Mutations in a minibinder against a DNA ligase D phosphoesterase domain

The target was a DNA ligase D 3'-phosphoesterase domain-containing protein from Actinomycetes. Its site spanned several strands and their neighboring loops, where arginines lay among hydrophobic side chains. A 71-residue minibinder met this surface mainly with its own strands. All structures and binding outcomes were computed, and none was measured.

Target sequence: MWITRFLAGGSRRVSSPAESSPPPRGEPAASPAARAGRALPTGARDRCRGVFRHAGTVKPAFVLHEHHKPRHHFDLRLEAGGVLRSWALPKGVPSDSRRNRLAVAVPDHALDHLRYEDADKSIADIGWWEDEGGTERRLLFTLHGRESSVRYALIRTDRDWLLHRTKQQPT

Starting binder sequence: QMERFLEFILSKELLKELIEQGHVISPDGRYSFDIEERFDGEYAIIVRDINNPENADVFYFTEEELEDLLR

In silico complex, binder last:
């Protein structure tokens, strides 16, 4: 049982927590596609199609980017505190509650990266997200995407996070 | 050490199945295991206690270390 994690005190799980989270791949600063895609006017972003609304309230955005270089992966980005908090997902999001996926925390991105695309990066899903609380080690949230809403937890571990699709889902 | 604990709950046969399938549930139904390759070439074995889903952790191995576990 994983009771050892709670009972071990201070030393944990990995034999050697070599901190070497790589930076996200394919996250260039000022991409040509972002400039070419001036579909997000600056002033209109606060009140128009560039934002997400629910029940008349502007909601924080999320994007799930799919990226094919240097190796196929996904990036989950959550708008929080004026930036896109970001995790690289080598195998994407979990398809059910029986799997956890590795989530490698990467540097925050500027908000204008939300709709960025290029030949190797596309939007797999986009919408707004809902903070459902949690602790510093466990973030609970729902992603309201194009066609469905899915609740997840991000669970902090020693080196990385784990992305878990919760068994209980909003209906 | 956590690698020795993992060897206790993840048999060589179950580890082989995990590597082949990417996901496996222990025969007693208590643990689920997933394996992923990190971007740096290490492998992450993700373990979850099915009856206490808050109990999840990750163990990291090089390819050589995984081969040692199979020996």
């Amino acid at each position: 049982m994983w009771i050892t994690r709670f009972l071990a005190g201070g030393s944990r799980r990995v034999s050697s927590p070599a901190e070497s989270s790589p930076p996200p791949r394919g996250e260039p600063a000022a991409s040509p596609a972002a400039r070419a895609g001036r579909a997000l006017p600056t002033g209109a972003r606060d009140r128009c199609r560039g934002v997400f609304r629910h029940a008349g309230t502007v909601k924080p955005a999320f994007v799930l980017h799919e990226h094919h270089k240097p190796r196929h992966h996904f990036d989950l980005r959550l708008e929080a505190g004026g930036v896109l908090r970001s995790w690289a997902l080598p195998k994407g999001v979990p398809s059910d509650s029986r799997r956890n996926r590795l989530a490698v925390a990467v540097p925050d991105h500027a908000l204008d990266h939300l709709r960025y695309e290029d030949a190797d990066k596309s939007i797999a899903d986009i919408g707004w997200w809902e903070d459902e609380g949690g602790t510093e080690r466990r973030l609970l949230f729902t992603l309201h995407g194009r066609e469905s809403s899915v609740r997840y937890a991000l669970i902090r571990t020693d080196r990385d996070w784990l992305l878990h699709r919760t068994k209980q889902q909003p209906t | 050490q956590m690698e020795r604990f993992l060897e206790f709950i993840l048999s060589k046969e179950l580890l082989k199945e995990l590597i082949e399938q990417g996901h496996v549930i222990s025969p007693d139904g208590r643990y689920s295991f997933d394996i992923e390759e990190r971007f740096d070439g290490e492998y992450a074995i993700i373990v979850r206690d099915i009856n206490n889903p808050e109990n999840a952790d990750v163990f990291y191995f090089t390819e050589e270390e995984l081969e040692d576990l199979l020996r």

The first variant put arginine in place of both Glu3 and Glu36 of the binder. Glu3 had no stable contact, whereas Glu36 lay against target Lys91, Arg101 and Leu102 and hydrogen-bonded to the Leu102 backbone. The predicted outcome was a large decline in binding. No reliable complex could be modelled, plausibly because Arg36 brought positive charge to an already basic patch.

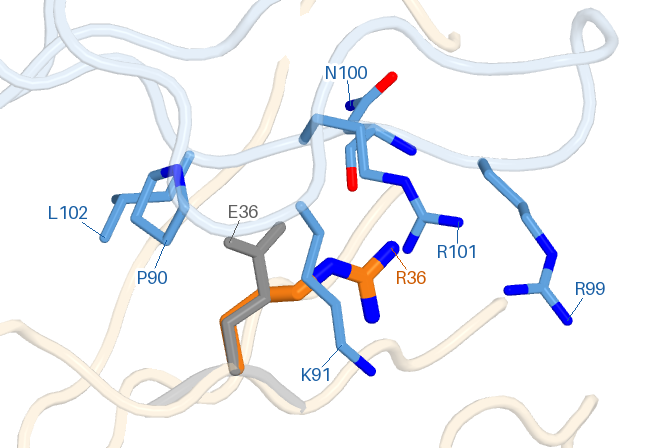
Arginine (orange) in place of binder Glu36 (gray), overlaid on the earlier pose near target Lys91, Arg101 and Leu102 (blue). Dashes in these pictures mark polar contacts in a single prediction; only those that persist from model to model count as bonds in the text.

The next variant had glutamate in place of Asp40, which formed a salt bridge with target Arg159, and tyrosine in place of Asp49, which made no lasting contact. Compared with the starting design, the computed result was a heavy loss. The binder had no dependable placement, and the earlier contacts did not reveal which mutation was responsible.

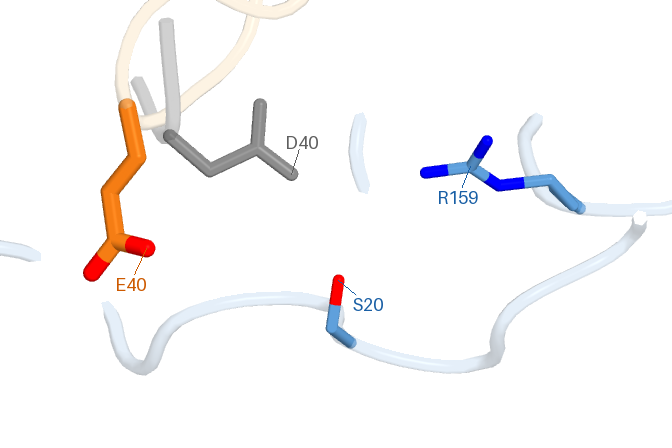
Glutamate in place of binder Asp40, overlaid on the earlier pose near target Ser20 and Arg159.

Phenylalanine was then put in place of both Tyr43, which had no regular target partner, and Glu54, which packed against target Arg138 and formed a salt bridge with it. This variant was predicted to rank above the starting design, and both mutations were carried forward. In a shifted pose, Phe54 rested on target Arg138, Ala153 and Ile155, and binder Pro53 reached target His164. The added nonpolar packing may have helped, but Phe43 could also have contributed despite its lack of steady contact.

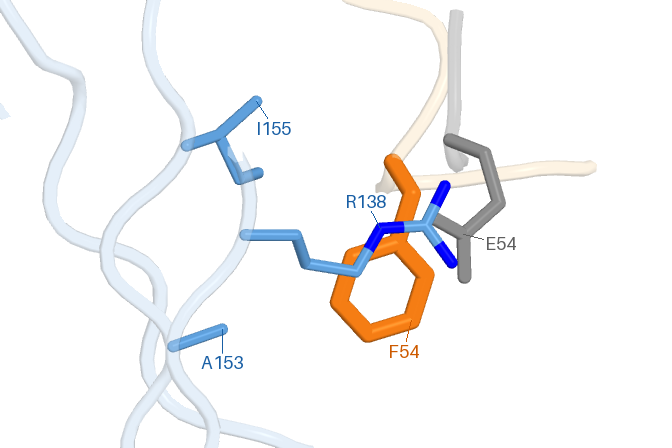
Phenylalanine in place of binder Glu54, shown in the new pose with target Arg138, Ala153 and Ile155.

Another variant combined glycine in place of Arg38 with valine in place of Ala44. Both original residues touched target Leu102, and Arg38 also packed on Val104 and paired with Asp160, despite lying near the like-charged Arg159. So edited, the binder was expected to bind far less strongly. No trustworthy pose emerged. Glycine removed a salt bridge and could have loosened the strand, while valine may have crowded Leu102.

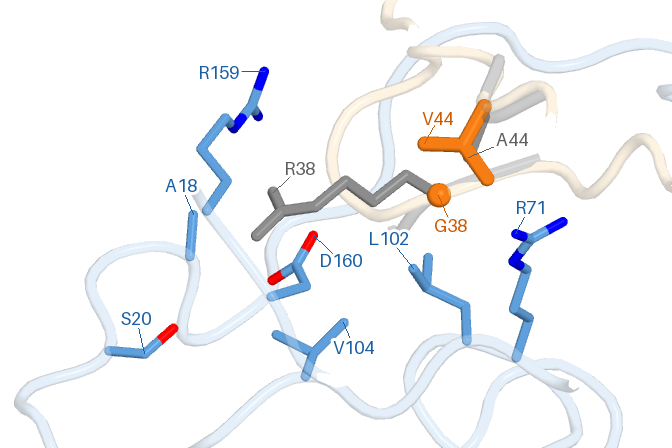
Glycine in place of binder Arg38 and valine in place of Ala44, overlaid on the earlier pose near target Leu102, Val104, Arg159 and Asp160.

The binder next received leucine in place of Phe39, glutamine in place of Arg48 and glutamate in place of Phe54. On the target, Phe39 had touched His73, Ala88 and Pro90, Arg48 had packed on Arg98 and bonded to its backbone, and Phe54 had covered Arg138, Ala153 and Ile155. The predicted outcome was an improvement, and this became the best design so far, with Phe43 retained.

Leu39 settled against target Pro70 and His73, and Gln48 hydrogen-bonded to the side chain and backbone of target Asn100. The restored Glu54 regained its salt bridge with Arg138 while touching Ile155 and His164. As the pose moved, binder His23 gained a hydrogen bond to target Arg99, and binder Asp40 lost its salt bridge. Removing a positive charge beside target Arg98 may have helped, although no mutation was tested alone.

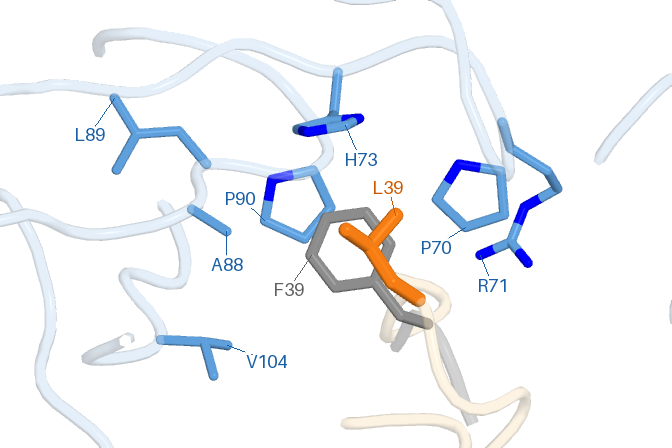
Leucine in place of binder Phe39, with target Pro70, His73, Ala88 and Pro90.

The following variant carried isoleucine in place of Leu6, valine in place of Ile19 and glutamine in place of Glu37. Leu6 had no stable contact, and Ile19 only grazed target Ile3 and Phe6. Glu37 held target Arg71 through packing, a salt bridge and a backbone hydrogen bond. Against the best design so far, the computed result was a wash, and the mutations were dropped. Ile6 brushed target Phe6, Val19 lost contact, and Gln37 hydrogen-bonded to target Arg71, suggesting that a neutral partner sufficed there.

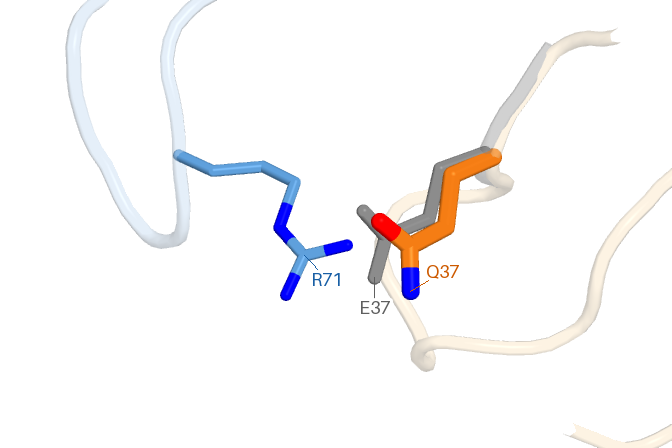
Glutamine in place of binder Glu37, beside target Arg71.

Lysine in place of Glu3 was combined with valine in place of Ile19 and arginine in place of Glu42. Of the original residues, only Glu42 had a substantial contact, a salt bridge with target Arg159. The variant was predicted to rank alongside the best design so far and was not kept. None of the new side chains held the target steadily, but the backbone of binder Val58 bonded to Arg159, perhaps offsetting the lost bridge. Tolerance of Lys3 also pointed to Arg36 as the likelier problem in the first variant.

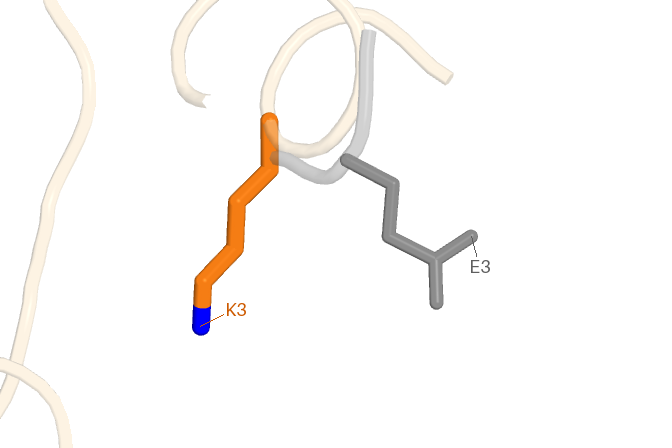
Lysine in place of binder Glu3, with no target residue near enough to be drawn.

Phenylalanine was next put in place of both Leu39 and Ala44, with leucine in place of Pro53. On the target, Leu39 had touched Pro70 and His73, Ala44 had touched Leu102, and Pro53 had packed on Arg98 and His164 while its backbone bonded to Asn100. The edited binder was expected to bind much less strongly. Phe39 met His73 and Pro90, Phe44 still touched Leu102, and Leu53 kept only His164. The bond from binder His23 to target Arg99 disappeared. Bulk at position 44 may have displaced the sheet, though the lost proline contacts were another possible cause.

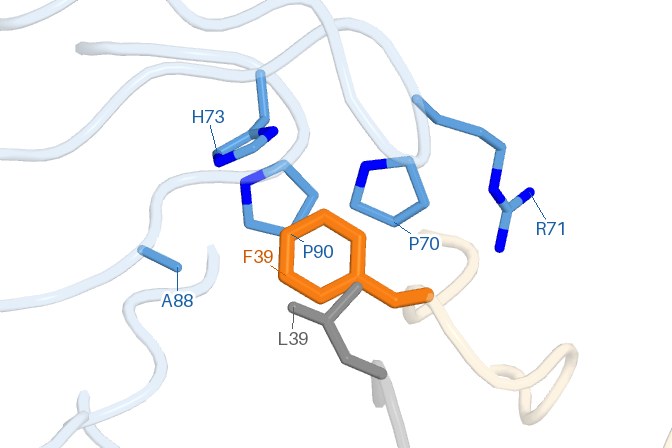
Phenylalanine in place of binder Leu39, with target Pro70, Arg71, His73 and Pro90.

A further variant had isoleucine in place of Glu54, glutamine in place of Tyr60 and leucine in place of Glu67. Glu54 had paired with target Arg138, Tyr60 had packed on Arg159 and hydrogen-bonded to Asp160, and Glu67 had touched Ile3. The predicted outcome was essentially no change, and the variant was set aside. Ile54 packed on target Arg138, Ala153, Ile155 and His164, apparently making up for the salt bridge. Gln60 reproduced the tyrosine's contacts, and Leu67 had no lasting partner.

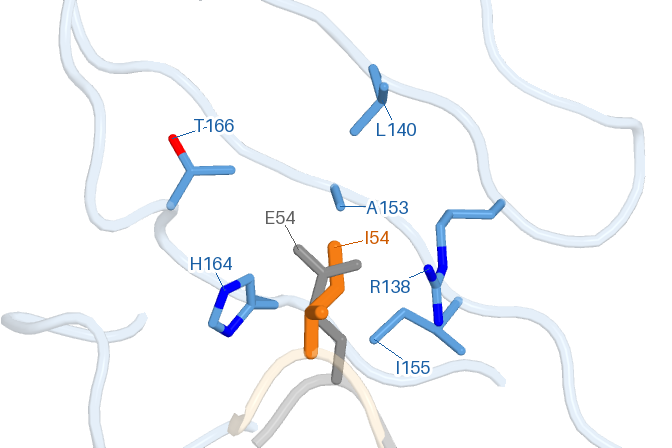
Isoleucine in place of binder Glu54, with target Arg138, Ala153, Ile155 and His164.

Methionine in place of Ala44 came with phenylalanine in place of Pro53 and aspartate in place of Glu67. The original residues had contacted target Leu102, the patch of Arg98, Asn100 and His164, and Ile3, respectively. Relative to the best design so far, the computed result was a large loss. Met44 scarcely reached Leu102, Phe53 lay on Ala153, Ile155 and His164, and Asp67 lost contact. Binder His23 and Asp34 both lost their bonds to target Arg99. Enlarging residues 44 and 53 together had again unsettled the interface, probably by changing how the sheet sat.

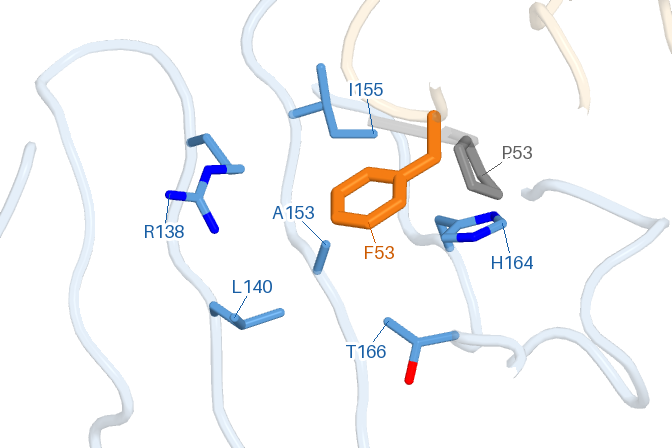
Phenylalanine in place of binder Pro53, near target Ala153, Ile155 and His164.

Glutamine was then put in place of both Glu37, the partner of target Arg71, and the binder's own Arg71, a terminal residue without stable contact. This variant was predicted to rank level with the best design so far and was not adopted. Gln37 hydrogen-bonded to target Arg71, while Gln71 remained unengaged. The salt bridge again appeared replaceable.

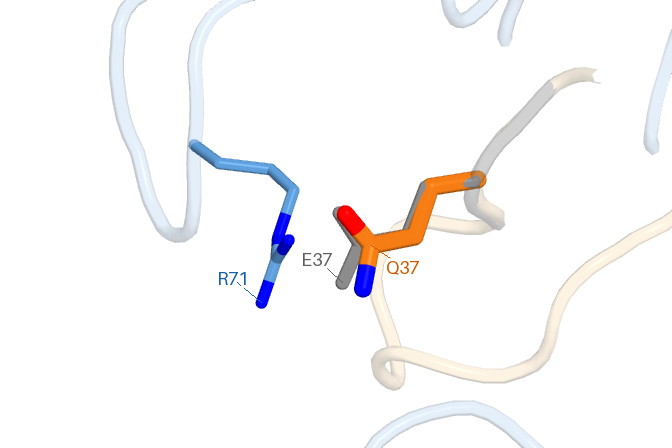
Glutamine in place of binder Glu37, shown in the new pose with target Arg71.

The next variant paired serine in place of Arg38 with tyrosine in place of Leu70. Arg38 had packed on target Leu102 and Val104 and formed a salt bridge with Asp160, while Leu70 had touched target Trp2. With these mutations, the binder was expected to bind far more weakly. Ser38 retained only the backbone hydrogen bond to target Arg71, and Tyr70 made no consistent contact. Together with the Gly38 variant, this suggested a need for the long, charged side chain, although both variants carried a second mutation.

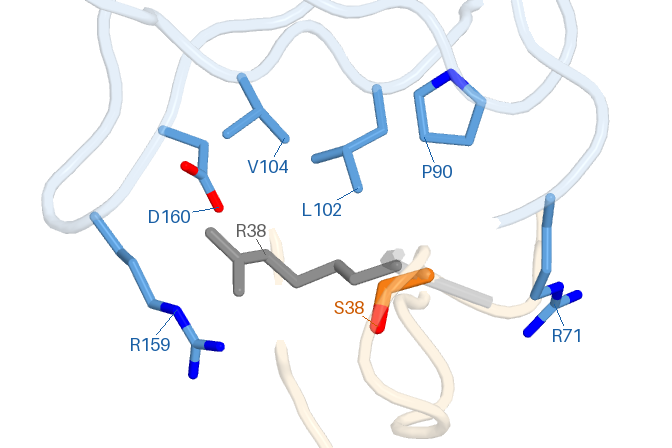
Serine in place of binder Arg38, with target Arg71, Leu102, Val104 and Asp160.

The binder was also given isoleucine in place of Val58, which packed on target Leu162, and lysine in place of Glu67, which touched target Ile3. The predicted outcome was no appreciable change, so neither was kept. Ile58 added contact with target Thr157, and Lys67 met Phe6. Binder Ile35 and Phe43 also reached target Trp2, but binder Arg38 left Leu102, so the gains and losses may have cancelled.

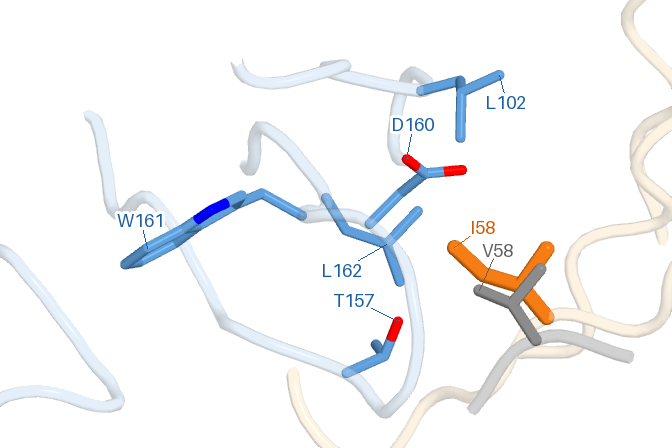
Isoleucine in place of binder Val58, with target Thr157 and Leu162.

Aspartate was put in place of both Gly22 and Pro53, with proline in place of Glu36. Gly22 had skimmed target Arg99, Pro53 had contacted Arg98, Asn100 and His164, and Glu36 had lain against Lys91, Arg101 and Leu102. Against the best design so far, the computed result was a loss. The Asp22 backbone bonded to target Lys91, and Asp53 bonded to His164 and paired with Lys167. However, Pro36 lacked the contact with Arg101 and the hydrogen bond to Leu102, and binder Glu54 lost its bridge to Arg138. These losses, and possibly strain from proline in a strand, seemed to outweigh the new bonds.

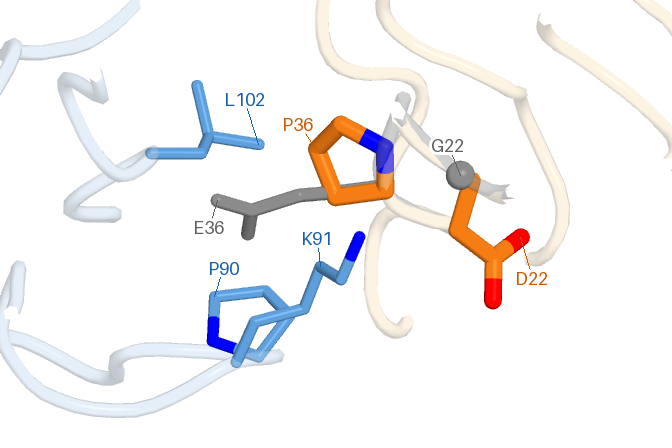
Proline in place of binder Glu36 and aspartate in place of Gly22, near target Pro90, Lys91 and Leu102.

Valine in place of Ile19 and glutamine in place of Glu37 were then tested as a pair. Ile19 had lightly touched target Ile3 and Phe6, and Glu37 had paired with target Arg71. The variant was predicted to rank beside the best design so far, which was retained. Val19 made no steady contact, and Gln37 only brushed target Arg71 and Pro90, implying that even its hydrogen bond was dispensable.

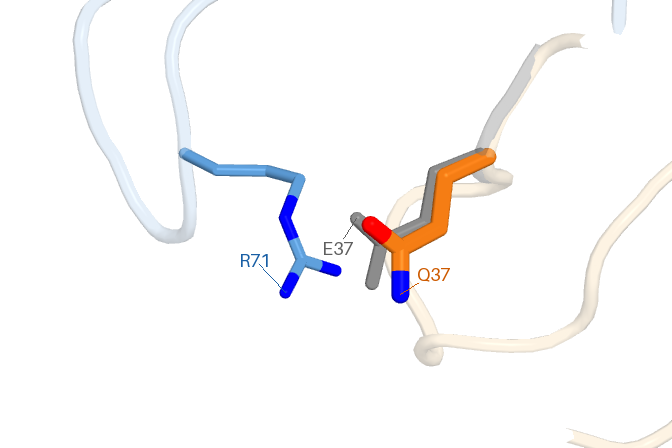
Glutamine in place of binder Glu37, near target Arg71.

Glutamine in place of Glu37 was also combined with isoleucine in place of Val58, altering residues that contacted target Arg71 and Leu162, respectively. The binder was expected to bind about as strongly as before, and the pair was not carried forward. Gln37 made only glancing contacts, while Ile58 packed on target Thr157 and Leu162. There seemed to be room for the extra carbon but little benefit from it.

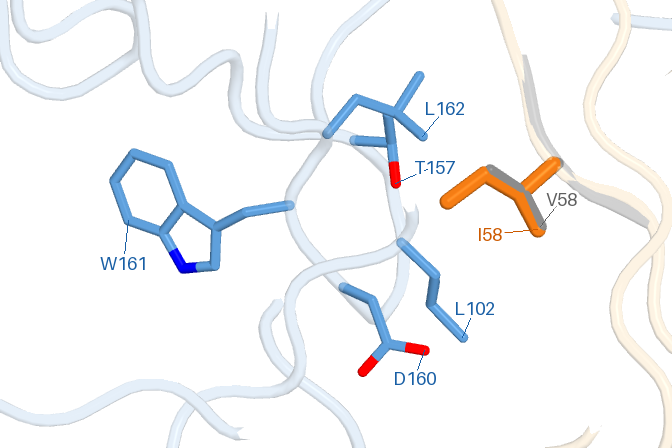
Isoleucine in place of binder Val58, shown in the new pose with target Thr157 and Leu162.

Another variant introduced tyrosine in place of Glu37, glutamine in place of Glu42 and lysine in place of Glu63. Glu37 and Glu42 had formed salt bridges with target Arg71 and Arg159, respectively, and Glu63 had touched target Ile3 and bonded to the Thr4 backbone. The predicted outcome was little change, and the mutations were not kept. Tyr37 packed on target Arg71, Gln42 hydrogen-bonded to Arg159, and Lys63 had no stable partner. These target arginines apparently accepted uncharged neighbors.

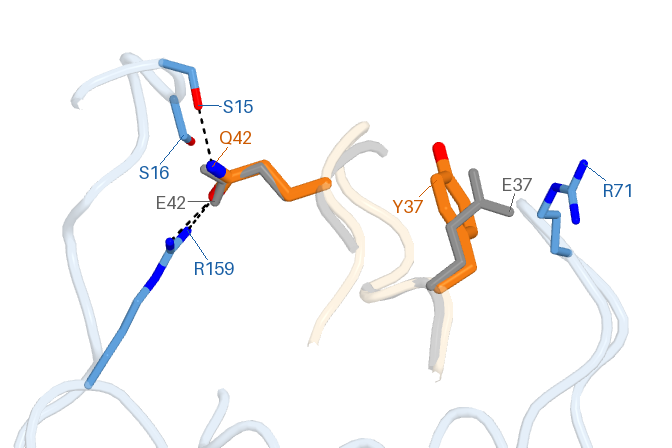
Tyrosine in place of binder Glu37 and glutamine in place of Glu42, with target Arg71 and Arg159.

The best design overall was the fifth variant, which differed from the start by leucine in place of Phe39, phenylalanine in place of Tyr43 and glutamine in place of Arg48. It was predicted to bind far better than the starting design, with a confidently modelled interface in which Phe43 touched target Ile3.

Final binder sequence: QMERFLEFILSKELLKELIEQGHVISPDGRYSFDIEERLDGEFAIIVQDINNPENADVFYFTEEELEDLLR

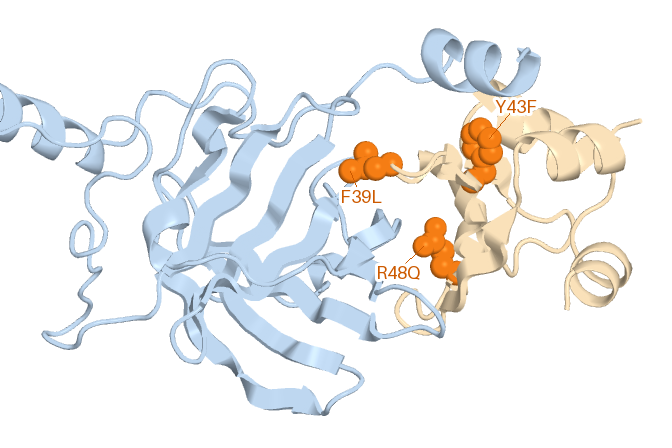
The final complex, with the target in pale blue, the binder in pale orange and the side chains that differed from the start as orange spheres.

Although mutations were always tested in groups, the predictions favored a binder whose sheet fitted closely around target Leu102. That meant glutamate at binder position 36 beside target Lys91 and Arg101, arginine at 38 reaching Asp160, and a small alanine at 44, with the untested Ile46 packing alongside. They also favored proline at 53 against target Arg98 and His164 and, as a combination, leucine at 39, phenylalanine at 43 and a neutral, hydrogen-bonding glutamine at 48 facing Asn100.

Binder positions 37 and 42 did not need an acid, 54 accepted glutamate or a hydrophobic residue, 58 accepted valine or isoleucine, and 60 accepted tyrosine or glutamine. The changes to avoid, on these predictions, were arginine or proline at 36, a short side chain at 38, added bulk at 44, replacement of Pro53, and glutamate at 40 together with tyrosine at 49.